# Editing a minibinder against 6-carboxy-5,6,7,8-tetrahydropterin synthase

A histidine in a target loop stands out at this site on bacterial 6-carboxy-5,6,7,8-tetrahydropterin synthase, with several strands of the starting binder converging on it. Nothing here is measured: structures and binding outcomes alike are computed.

Target sequence: MEDNPKKISITCSLNIHAAHKLYRDDWSQQKNRDVFGHCCDLHGHQYRLEVTIKGGIDPETGMLMNGYALENLVKQNILTQLDHKFLNDHPFFKDRLTTVEWISVWVFDEIKKKLPSPCVLQKVKLWETPDLYAEYEN

Starting binder: QKLLEKLIKLAEEKIKELFPEYDSVEIIASKDDDREAYFRLTKDGKVSDFVAFVSPYTKKNGKYILFFEPDPDENGEFEVFVFEVKR

This is the structural model for those sequences.
């Protein structure tokens, strides 16, 4: 009975090390170079991934979700596919650029599929560098 | 195992190319199952540790990507060096 309406969020943070290049096959080499600069060559990042979920506090456990369980969910469903991988080979990027924007969309959608009810995925934040990130909510 | 030995040799060569200012480079650990090796670079008694990983680049072409990155327990430098390598 206590506190059904209270909403809390927790955030899990992990690093992903991945390699990629920004390249369109339907563009000339020069156009790719002009648009993407050096990003059209093979390079890597240490991405920082933040996953934020929202929900109520379980009166029996005092938790929204076990933080270790959230961390493992992200590791098993995201890191196994991206960490120390060449992103361009991943099926999602067959016809999409490997931008931090698209990676964030994919991560959000994958976690949403696996997140147990009644937890709600609030947002994903993905840092491509310490100075640049993308966020995706919905 | 044979890939790990090749990884170690290639990583050592790349480390010397990237960090010619260091006095020594030595392997301090390796893991066959994960295709990773740990290296210690020494300059004037100061040590810096790095890890090298190898991953498939494109499976059909037999190419690999070598990741070389600072050990997370070092300072705040997070640069990830990547190289295309042949099998």
């Amino acid at each position: 009975m206590e506190d059904n309406p209270k909403k809390i969020s927790i955030t899990c943070s992990l690093n992903i090390h991945a390699a990629h290049k920004l390249y369109r096959d339907d563009w000339s080499q020069q156009k790719n170079r002009d648009v993407f600069g050096h990003c059209c060559d093979l390079h890597g990042h240490q991405y920082r991934l933040e996953v934020t979920i929202k929900g109520g506090i379980d009166p029996e456990t005092g938790m929204l979700m076990n933080g270790y369980a959230l961390e493992n969910l992200v590791k098993q469903n995201i890191l196994t596919q991206l960490d120390h991988k060449f992103l361009n080979d991943h099926p999602f990027f067959k016809d999409r650029l490997t931008t931090v924007e698209w990676i964030s969309v994919w991560v959000f959608d994958e976690i949403k599929k696996k997140l147990p009810s009644p937890c709600v995925l609030q947002k994903v934040k993905l840092w491509e560098t310490p100075d640049l990130y993308a966020e995706y909510e919905n | 195992q044979k890939l790990l030995e090749k990884l170690i040799k290639l990583a050592e060569e790349k480390i010397k190319e990237l960090f010619p200012e260091y006095d020594s480079v030595e392997i301090i650990a390796s893991k066959d199952d994960d295709r990773e090796a740990y290296f210690r670079l020494t300059k004037d008694g100061k040590v810096s540790d790095f890890v090298a990983f190898v991953s498939p680049y494109t499976k059909k072409n037999g190419k690999y990507i070598l990741f070389f990155e600072p050990d997370p327990d070092e300072n705040g430098e997070f640069e990830v060096f990547v190289f295309e390598v042949k099998r």

That histidine is His84. Binder strands 3 and 4 meet it and the target's nearby Phe86 and His17 to Ala19, while strand 5 lies along target residues Leu42 to Gln46. Each mutant is made from, and compared with, the best design so far, called the incumbent. Edited residues always belong to the binder, and the partners they contact to the target.

## 1. S55D and V80A

Ser55 hydrogen-bonds to the His84 backbone, and Val80 rests against His45 and Gln46. With these edits, predicted binding deteriorates sharply. The mutant cannot be placed reliably on the target. Aspartate cannot donate a hydrogen bond as serine does, and alanine covers less surface, so either edit could be responsible.

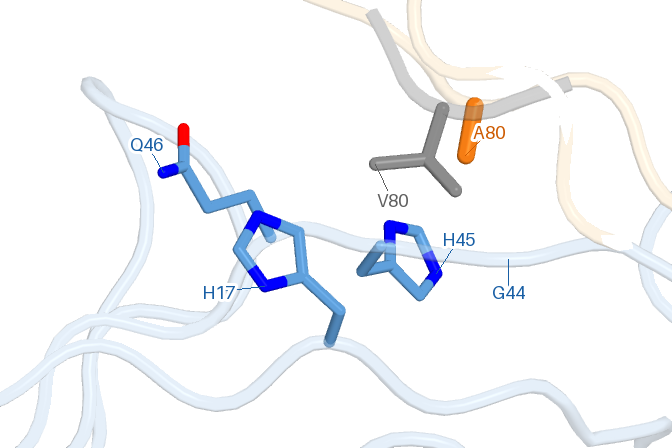
V80A near target His17, Gly44, His45 and Gln46, with the old side chain gray, the new one orange and target residues blue. The close-ups each come from a single predicted structure, whose polar contacts are dashed; the discussion ignores those that don't recur across predictions.

## 2. I65N, F67P and E84G

Ile65 contacts Ala19, Leu42 and Phe86; Phe67 contacts Ala18, Ala19, His84 and Lys85; binder Glu84 grazes Leu42. Of incumbent and mutant, the better predicted binder is the incumbent, by far. No dependable arrangement emerges. Two hydrophobic side chains are gone, and proline and glycine may also destabilize their strands.

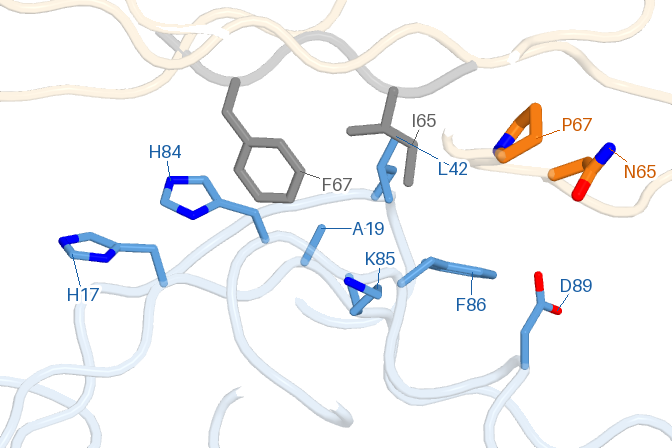
F67P and I65N, overlaid on the earlier pose, near target Ala19, Leu42, His84 and Phe86.

## 3. F53A, Y57D and V82L

Phe53 meets His84, Tyr57 meets Phe86, and Val82 lies over Leu42, His43 and Gly44. When these edits are introduced, the modelled complex is weaker. Its geometry is uncertain, but losing both aromatic rings is a plausible cause.

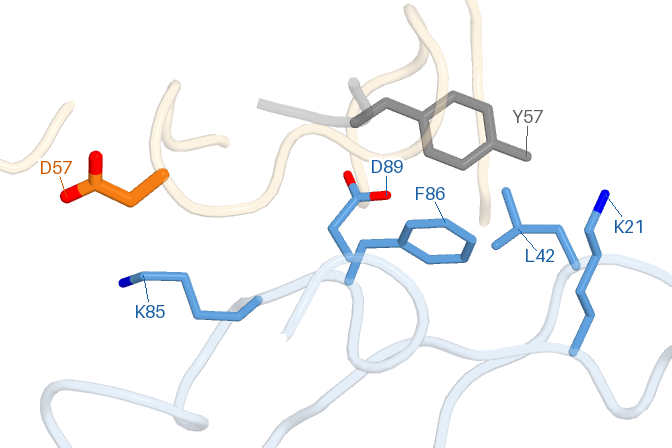
Y57D, overlaid on the earlier pose, near target Leu42, Lys85, Phe86 and Asp89.

## 4. Y57S, F67M and V80T

Tyr57 covers Phe86, Phe67 spans Ala18, Ala19, His84 and Lys85, and Val80 meets His45 and Gln46. Where these edits are made, predicted affinity drops steeply. New contacts cannot be assigned with confidence. Two rings again disappear, and threonine puts a hydroxyl in place of a valine methyl, probably weakening hydrophobic packing.

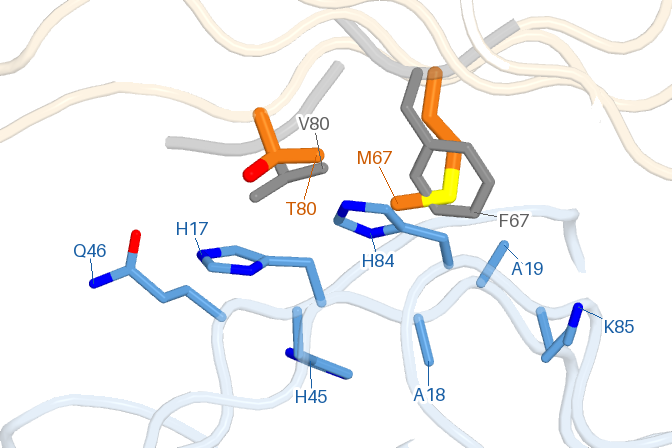
F67M and V80T near target Ala18, Ala19, His45, Gln46 and His84.

## 5. F67M, E69R and V80I

Alongside the Phe67 and Val80 contacts just described, Glu69 lies against His17 and His84 and hydrogen-bonds to the latter. Computed binding deteriorates greatly versus the incumbent. The mutant finds no trustworthy placement. Reversing the charge beside two histidines may be costly, although the other edits could contribute.

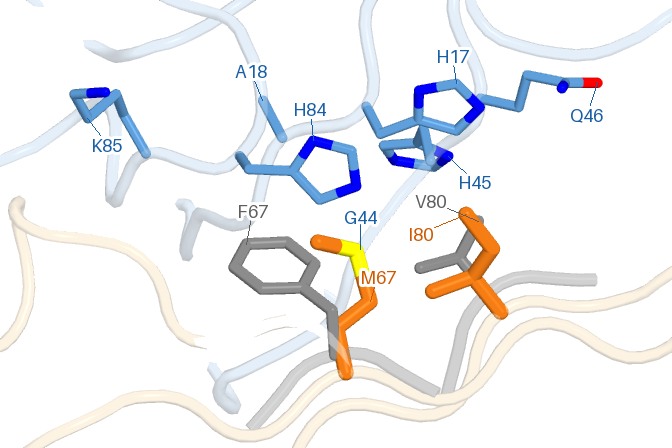
F67M and V80I, overlaid on the earlier pose, near target Ala18, His45, Gln46 and His84.

## 6. A52V, F53Y and E77W

Phe53 touches His84, while Ala52 and the loop residue Glu77 have no persistent partner. The better predicted binder of the two is the mutant, by a wide margin, and it becomes the incumbent with all three edits.

Tyr53 keeps the His84 contact, and Val52 makes none. Trp77 reaches Gln46, Arg48, Trp127, Thr129 and Pro130, and the backbones of binder Gly76 and Phe78 gain hydrogen bonds to Gln46. A broad indole ring suits this patch of aromatic, proline and arginine surfaces and may anchor the loop. It is the likeliest contributor, though it is not tested alone.

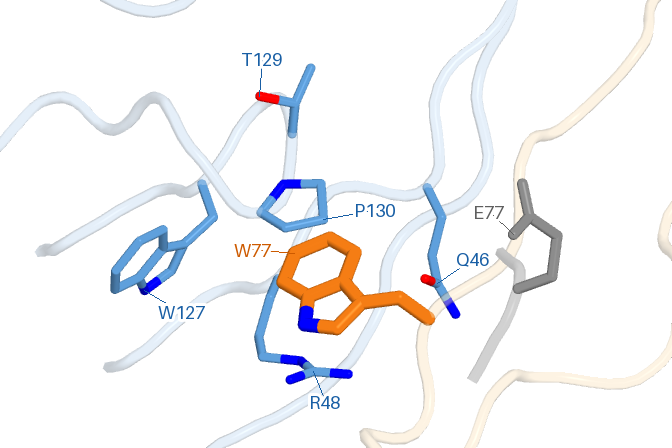
E77W, with the old binder overlaid on the new pose, near target Gln46, Arg48, Trp127, Thr129 and Pro130.

## 7. A29S and F78S

Ala29 has no lasting target contact; Phe78 leans on His17 and Gln46 and bonds to Gln46 through its backbone. With both edits, the predicted complex is tighter, and both are carried forward.

Ser78 keeps only the backbone bond, Ser29 gains no partner, and binder Trp77 loses touch with Gln46. These contacts do not explain the gain, but they suggest that the ring at position 78 is dispensable.

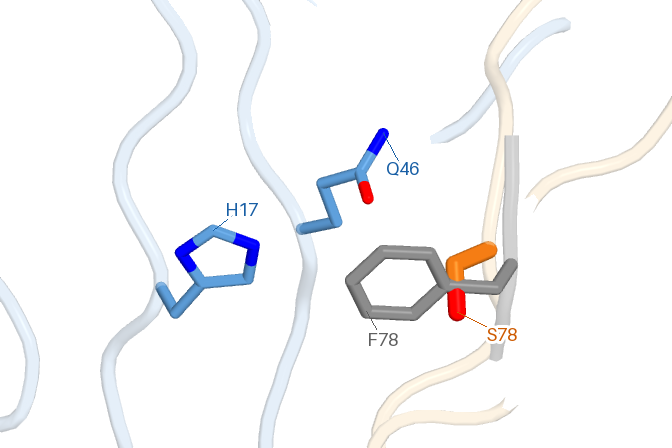
F78S near target His17 and Gln46.

## 8. R35D and I65L

Arg35 has no steady partner, and Ile65 now contacts Ala19 and Phe86. Predicted affinity slips. Leu65 retains only Phe86, while binder Lys59 loses Asp89 and binder Val82 loses Gly44. Isoleucine's β-branched shape may suit this strand better, though an indirect effect of Asp35 is possible.

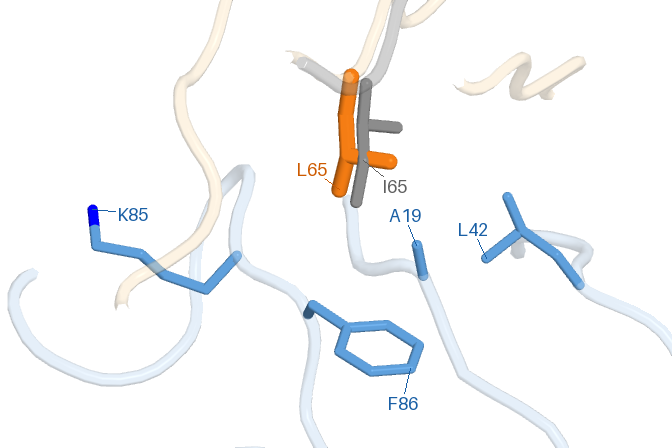
I65L near target Ala19, Leu42, Lys85 and Phe86.

## 9. Y57F and I65L

Tyr57 and Ile65 share Phe86, and Ile65 also reaches Ala19. Modelled binding deteriorates versus the incumbent. Both new side chains still meet Phe86, but Leu65 again misses Ala19. That gap or the missing tyrosine hydroxyl may matter.

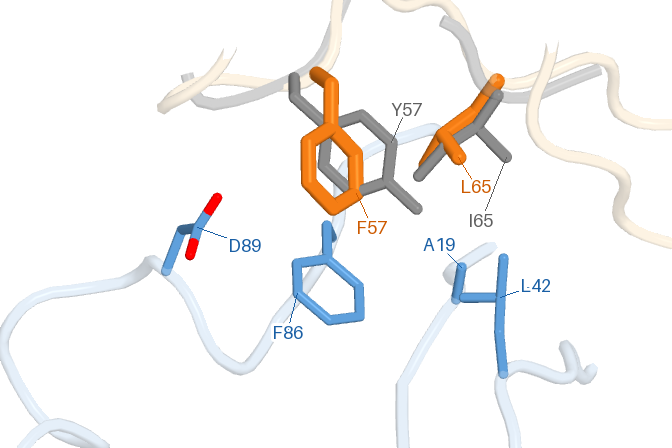
I65L and Y57F near target Ala19, Leu42, Phe86 and Asp89.

## 10. Y57L, G76A and F83M

Tyr57 contacts Phe86, the Gly76 backbone now bonds to Gln46 and Arg48, and Phe83 brushes Leu42. The incumbent is predicted to be much the better binder. Leu57 and Met83 keep their partners and binder Phe67 gains Lys85, but Ala76 loses the backbone bonds and only skims Gln46. The loop may need a conformation that glycine adopts most easily.

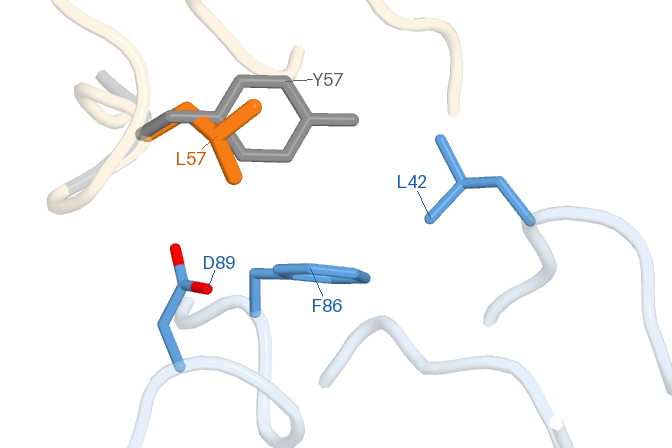
Y57L near target Leu42, Phe86 and Asp89.

## 11. D23K, E69N and W77V

Asp23 has no regular partner, Glu69 engages His17 and His84, and Trp77 covers Arg48, Trp127, Thr129 and Pro130. Once they are replaced, the computed complex is much weaker. Asn69 keeps His17 and the His84 hydrogen bond, but Val77 merely grazes Gln46, and binder Gly76 loses its backbone bonds. Valine is probably too small to hold the loop down, and new contacts by binder Ile65, Phe67 and Val80 do not compensate.

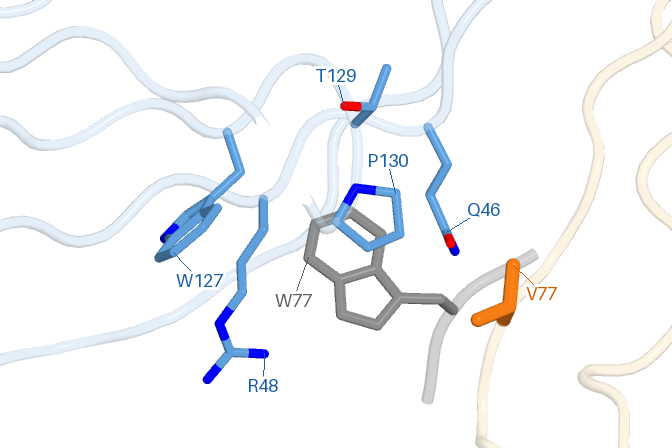
W77V near target Gln46, Arg48, Trp127, Thr129 and Pro130.

## 12. R35D and Y57F

Arg35 makes no sustained contact, and Tyr57 sits against Phe86. Where both are edited, expected affinity falls. The contacts are unchanged and offer no explanation. Every pairing of R35D, Y57F and I65L is now predicted to bind less well, so no one of them accounts for all those losses.

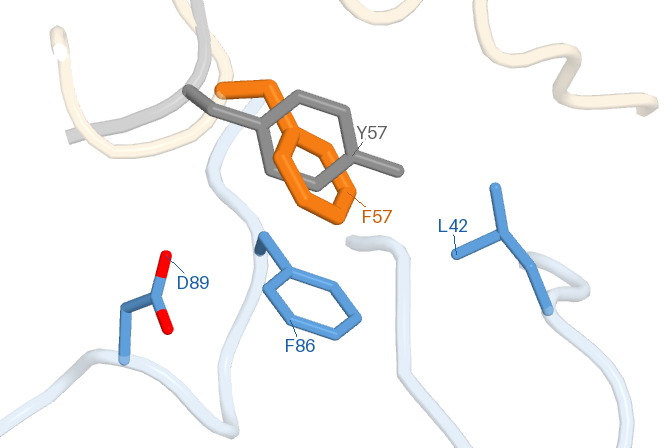
Y57F near target Leu42, Phe86 and Asp89.

## 13. Y53E and V82E

Tyr53 contacts His84, and Val82 nestles among Ala19, Leu42, His43 and Gly44. Predicted binding deteriorates severely. Glu53 leaves His84, Glu82 scarcely reaches Leu42, and the binder shifts. Its Tyr57 picks up His84 and Lys85, while its Ser55 and Glu69 lose their hydrogen bonds to His84. Charged groups are probably costly to bury at these positions.

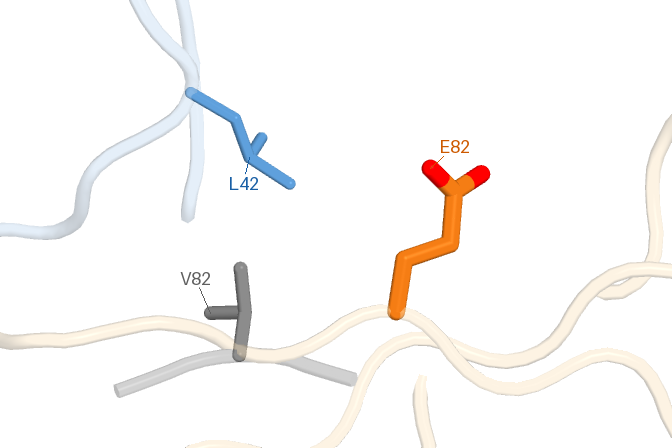
V82E, with the old binder overlaid on the new pose, near target Leu42.

## 14. S55Y and S78Q

Ser55 bonds to the His84 backbone, and the Ser78 backbone bonds to Gln46. Of the two designs, the better predicted binder is the incumbent. Gln78 adds hydrogen bonds to His17 and Gln46, but Tyr55 trades its bond for packing against His84, and binder Lys59 loses Asp89. The small hydroxyl at position 55 may be worth more than the added contacts.

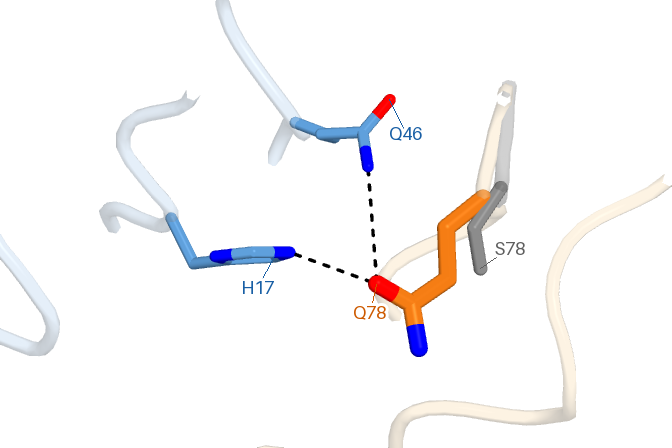
S78Q near target His17 and Gln46.

## 15. T58S, E69S and E84K

Thr58 brushes Asp89, binder Glu84 brushes Leu42, and Glu69 engages His17 and His84. With these edits, the modelled complex is far weaker. Ser58 and Lys84 have no stable partners, binder Lys59 loses Asp89, and Ser69 only skims His17. Serine appears too short to reach His84, a plausible source of the loss.

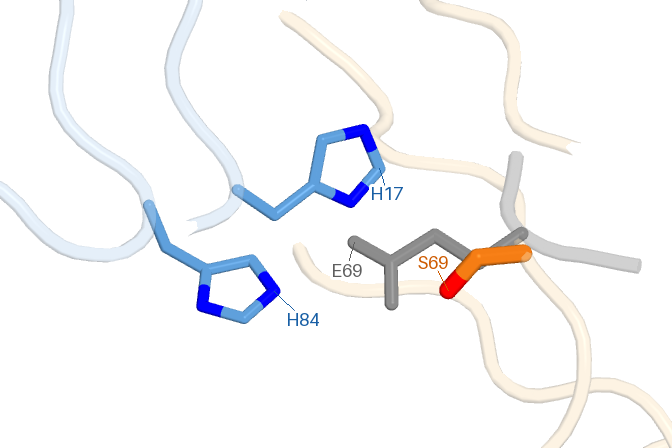
E69S near target His17 and His84.

## 16. I65L, E69D and W77I

Ile65 meets Ala19 and Phe86, Glu69 meets His17 and His84, and Trp77 covers the patch around Trp127. Predicted affinity declines steeply. Asp69 and Ile77 keep their predecessors' partners, while Leu65 exchanges Ala19 for Leu42. Binder Val82 loses His43, and Gly76 again loses its backbone bonds. Touching the same residues as tryptophan may not be enough to position the loop.

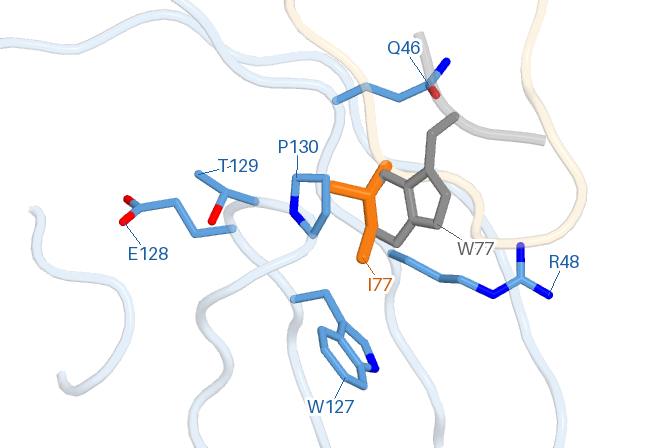
W77I near target Arg48, Trp127, Thr129 and Pro130.

## 17. I65F, F67T and V80N

Ile65 contacts Ala19 and Phe86, Phe67 contacts Ala18, Ala19 and His84, and Val80 contacts His45 and Gln46. Computed binding deteriorates drastically. No reliable complex is obtained. Two hydrophobic positions turn polar and a third grows bulkier, which probably spoils the fit of the sheet.

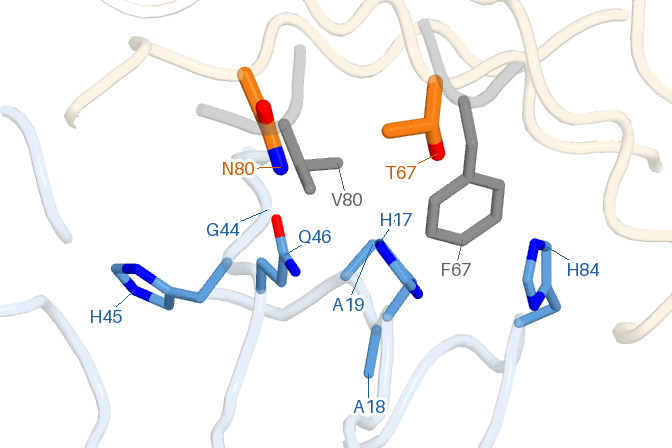
V80N and F67T near target Ala18, Ala19, His45, Gln46 and His84.

## 18. Y53S and G76L

Tyr53 rests on His84, and Gly76 bonds through its backbone to Gln46 and Arg48. The incumbent is by far the better predicted binder. Both new residues make only glancing contact with those partners. As with alanine, a side chain at position 76 accompanies loss of the backbone bonds, though removing the Tyr53 ring may also hurt.

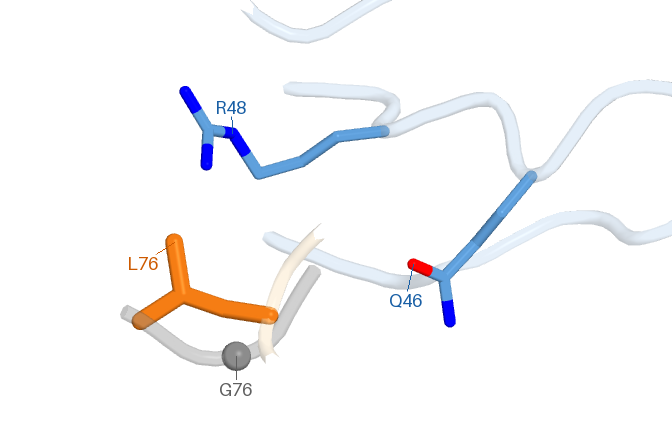
G76L near target Gln46 and Arg48.

## 19. K59Y, F67G and N75E

Lys59 contacts Asp89, Phe67 covers Ala18, Ala19 and His84, and the Asn75 backbone bonds to Arg48. When these edits are introduced, the predicted complex is much weaker. Tyr59 and Gly67 have no steady partners, and Glu75 just grazes Arg48. Binder Tyr57 abandons Phe86 for His17, Ala18 and Ala19, apparently filling the space Phe67 leaves, and binder Ser55 loses its hydrogen bond.

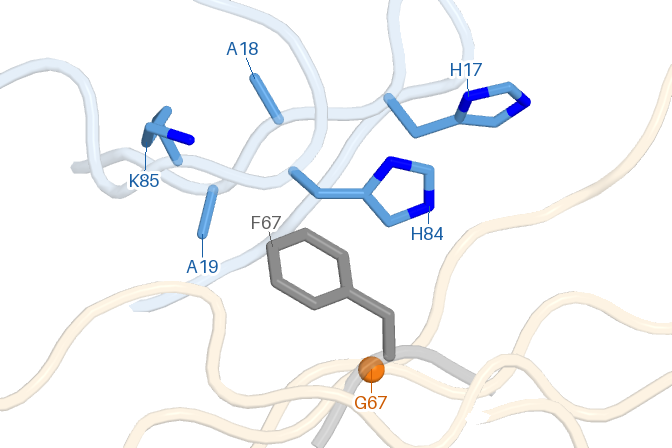
F67G near target His17, Ala18, Ala19, His84 and Lys85.

## What the target wants

The best design overall is mutant 7, carrying A29S, A52V, F53Y, E77W and F78S. It is predicted to bind far better than the start, with a confidently modelled interface.

Final binder: QKLLEKLIKLAEEKIKELFPEYDSVEIISSKDDDREAYFRLTKDGKVSDFVVYVSPYTKKNGKYILFFEPDPDENGWSEVFVFEVKR

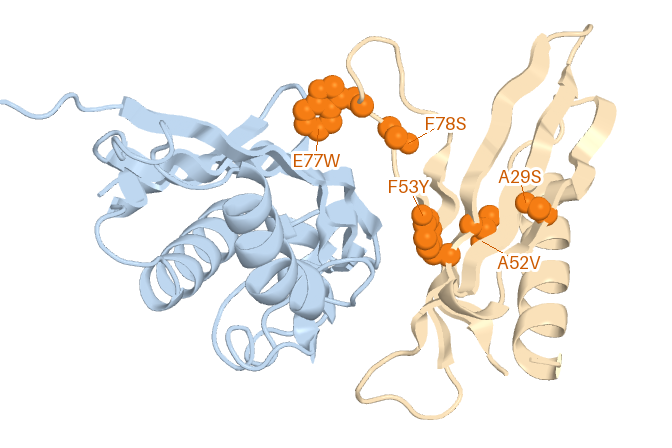
The final complex, with the target pale blue, the binder pale orange and side chains that differ from the start as orange spheres.

Because edits come in groups, preferences at single positions are inferences. Around target His84, the predictions favor aromatic rings at binder positions 53 and 67, serine at 55 to bond with the target backbone, and glutamate at 69. They favor binder Tyr57 and Ile65 against target Phe86, binder Lys59 near target Asp89, and compact valines at 80 and 82 along the target's Leu42 to Gln46.

In the binder loop spanning 75 to 78, they favor tryptophan at 77 against the target's Arg48, Trp127, Thr129 and Pro130, flanked by glycine at 76 and a small serine at 78, with the backbone bonded to target Gln46 and Arg48. They disfavor shrinking the rings at 53, 57, 67 and 77, placing charged or polar groups at the valine positions, and adding a side chain at 76.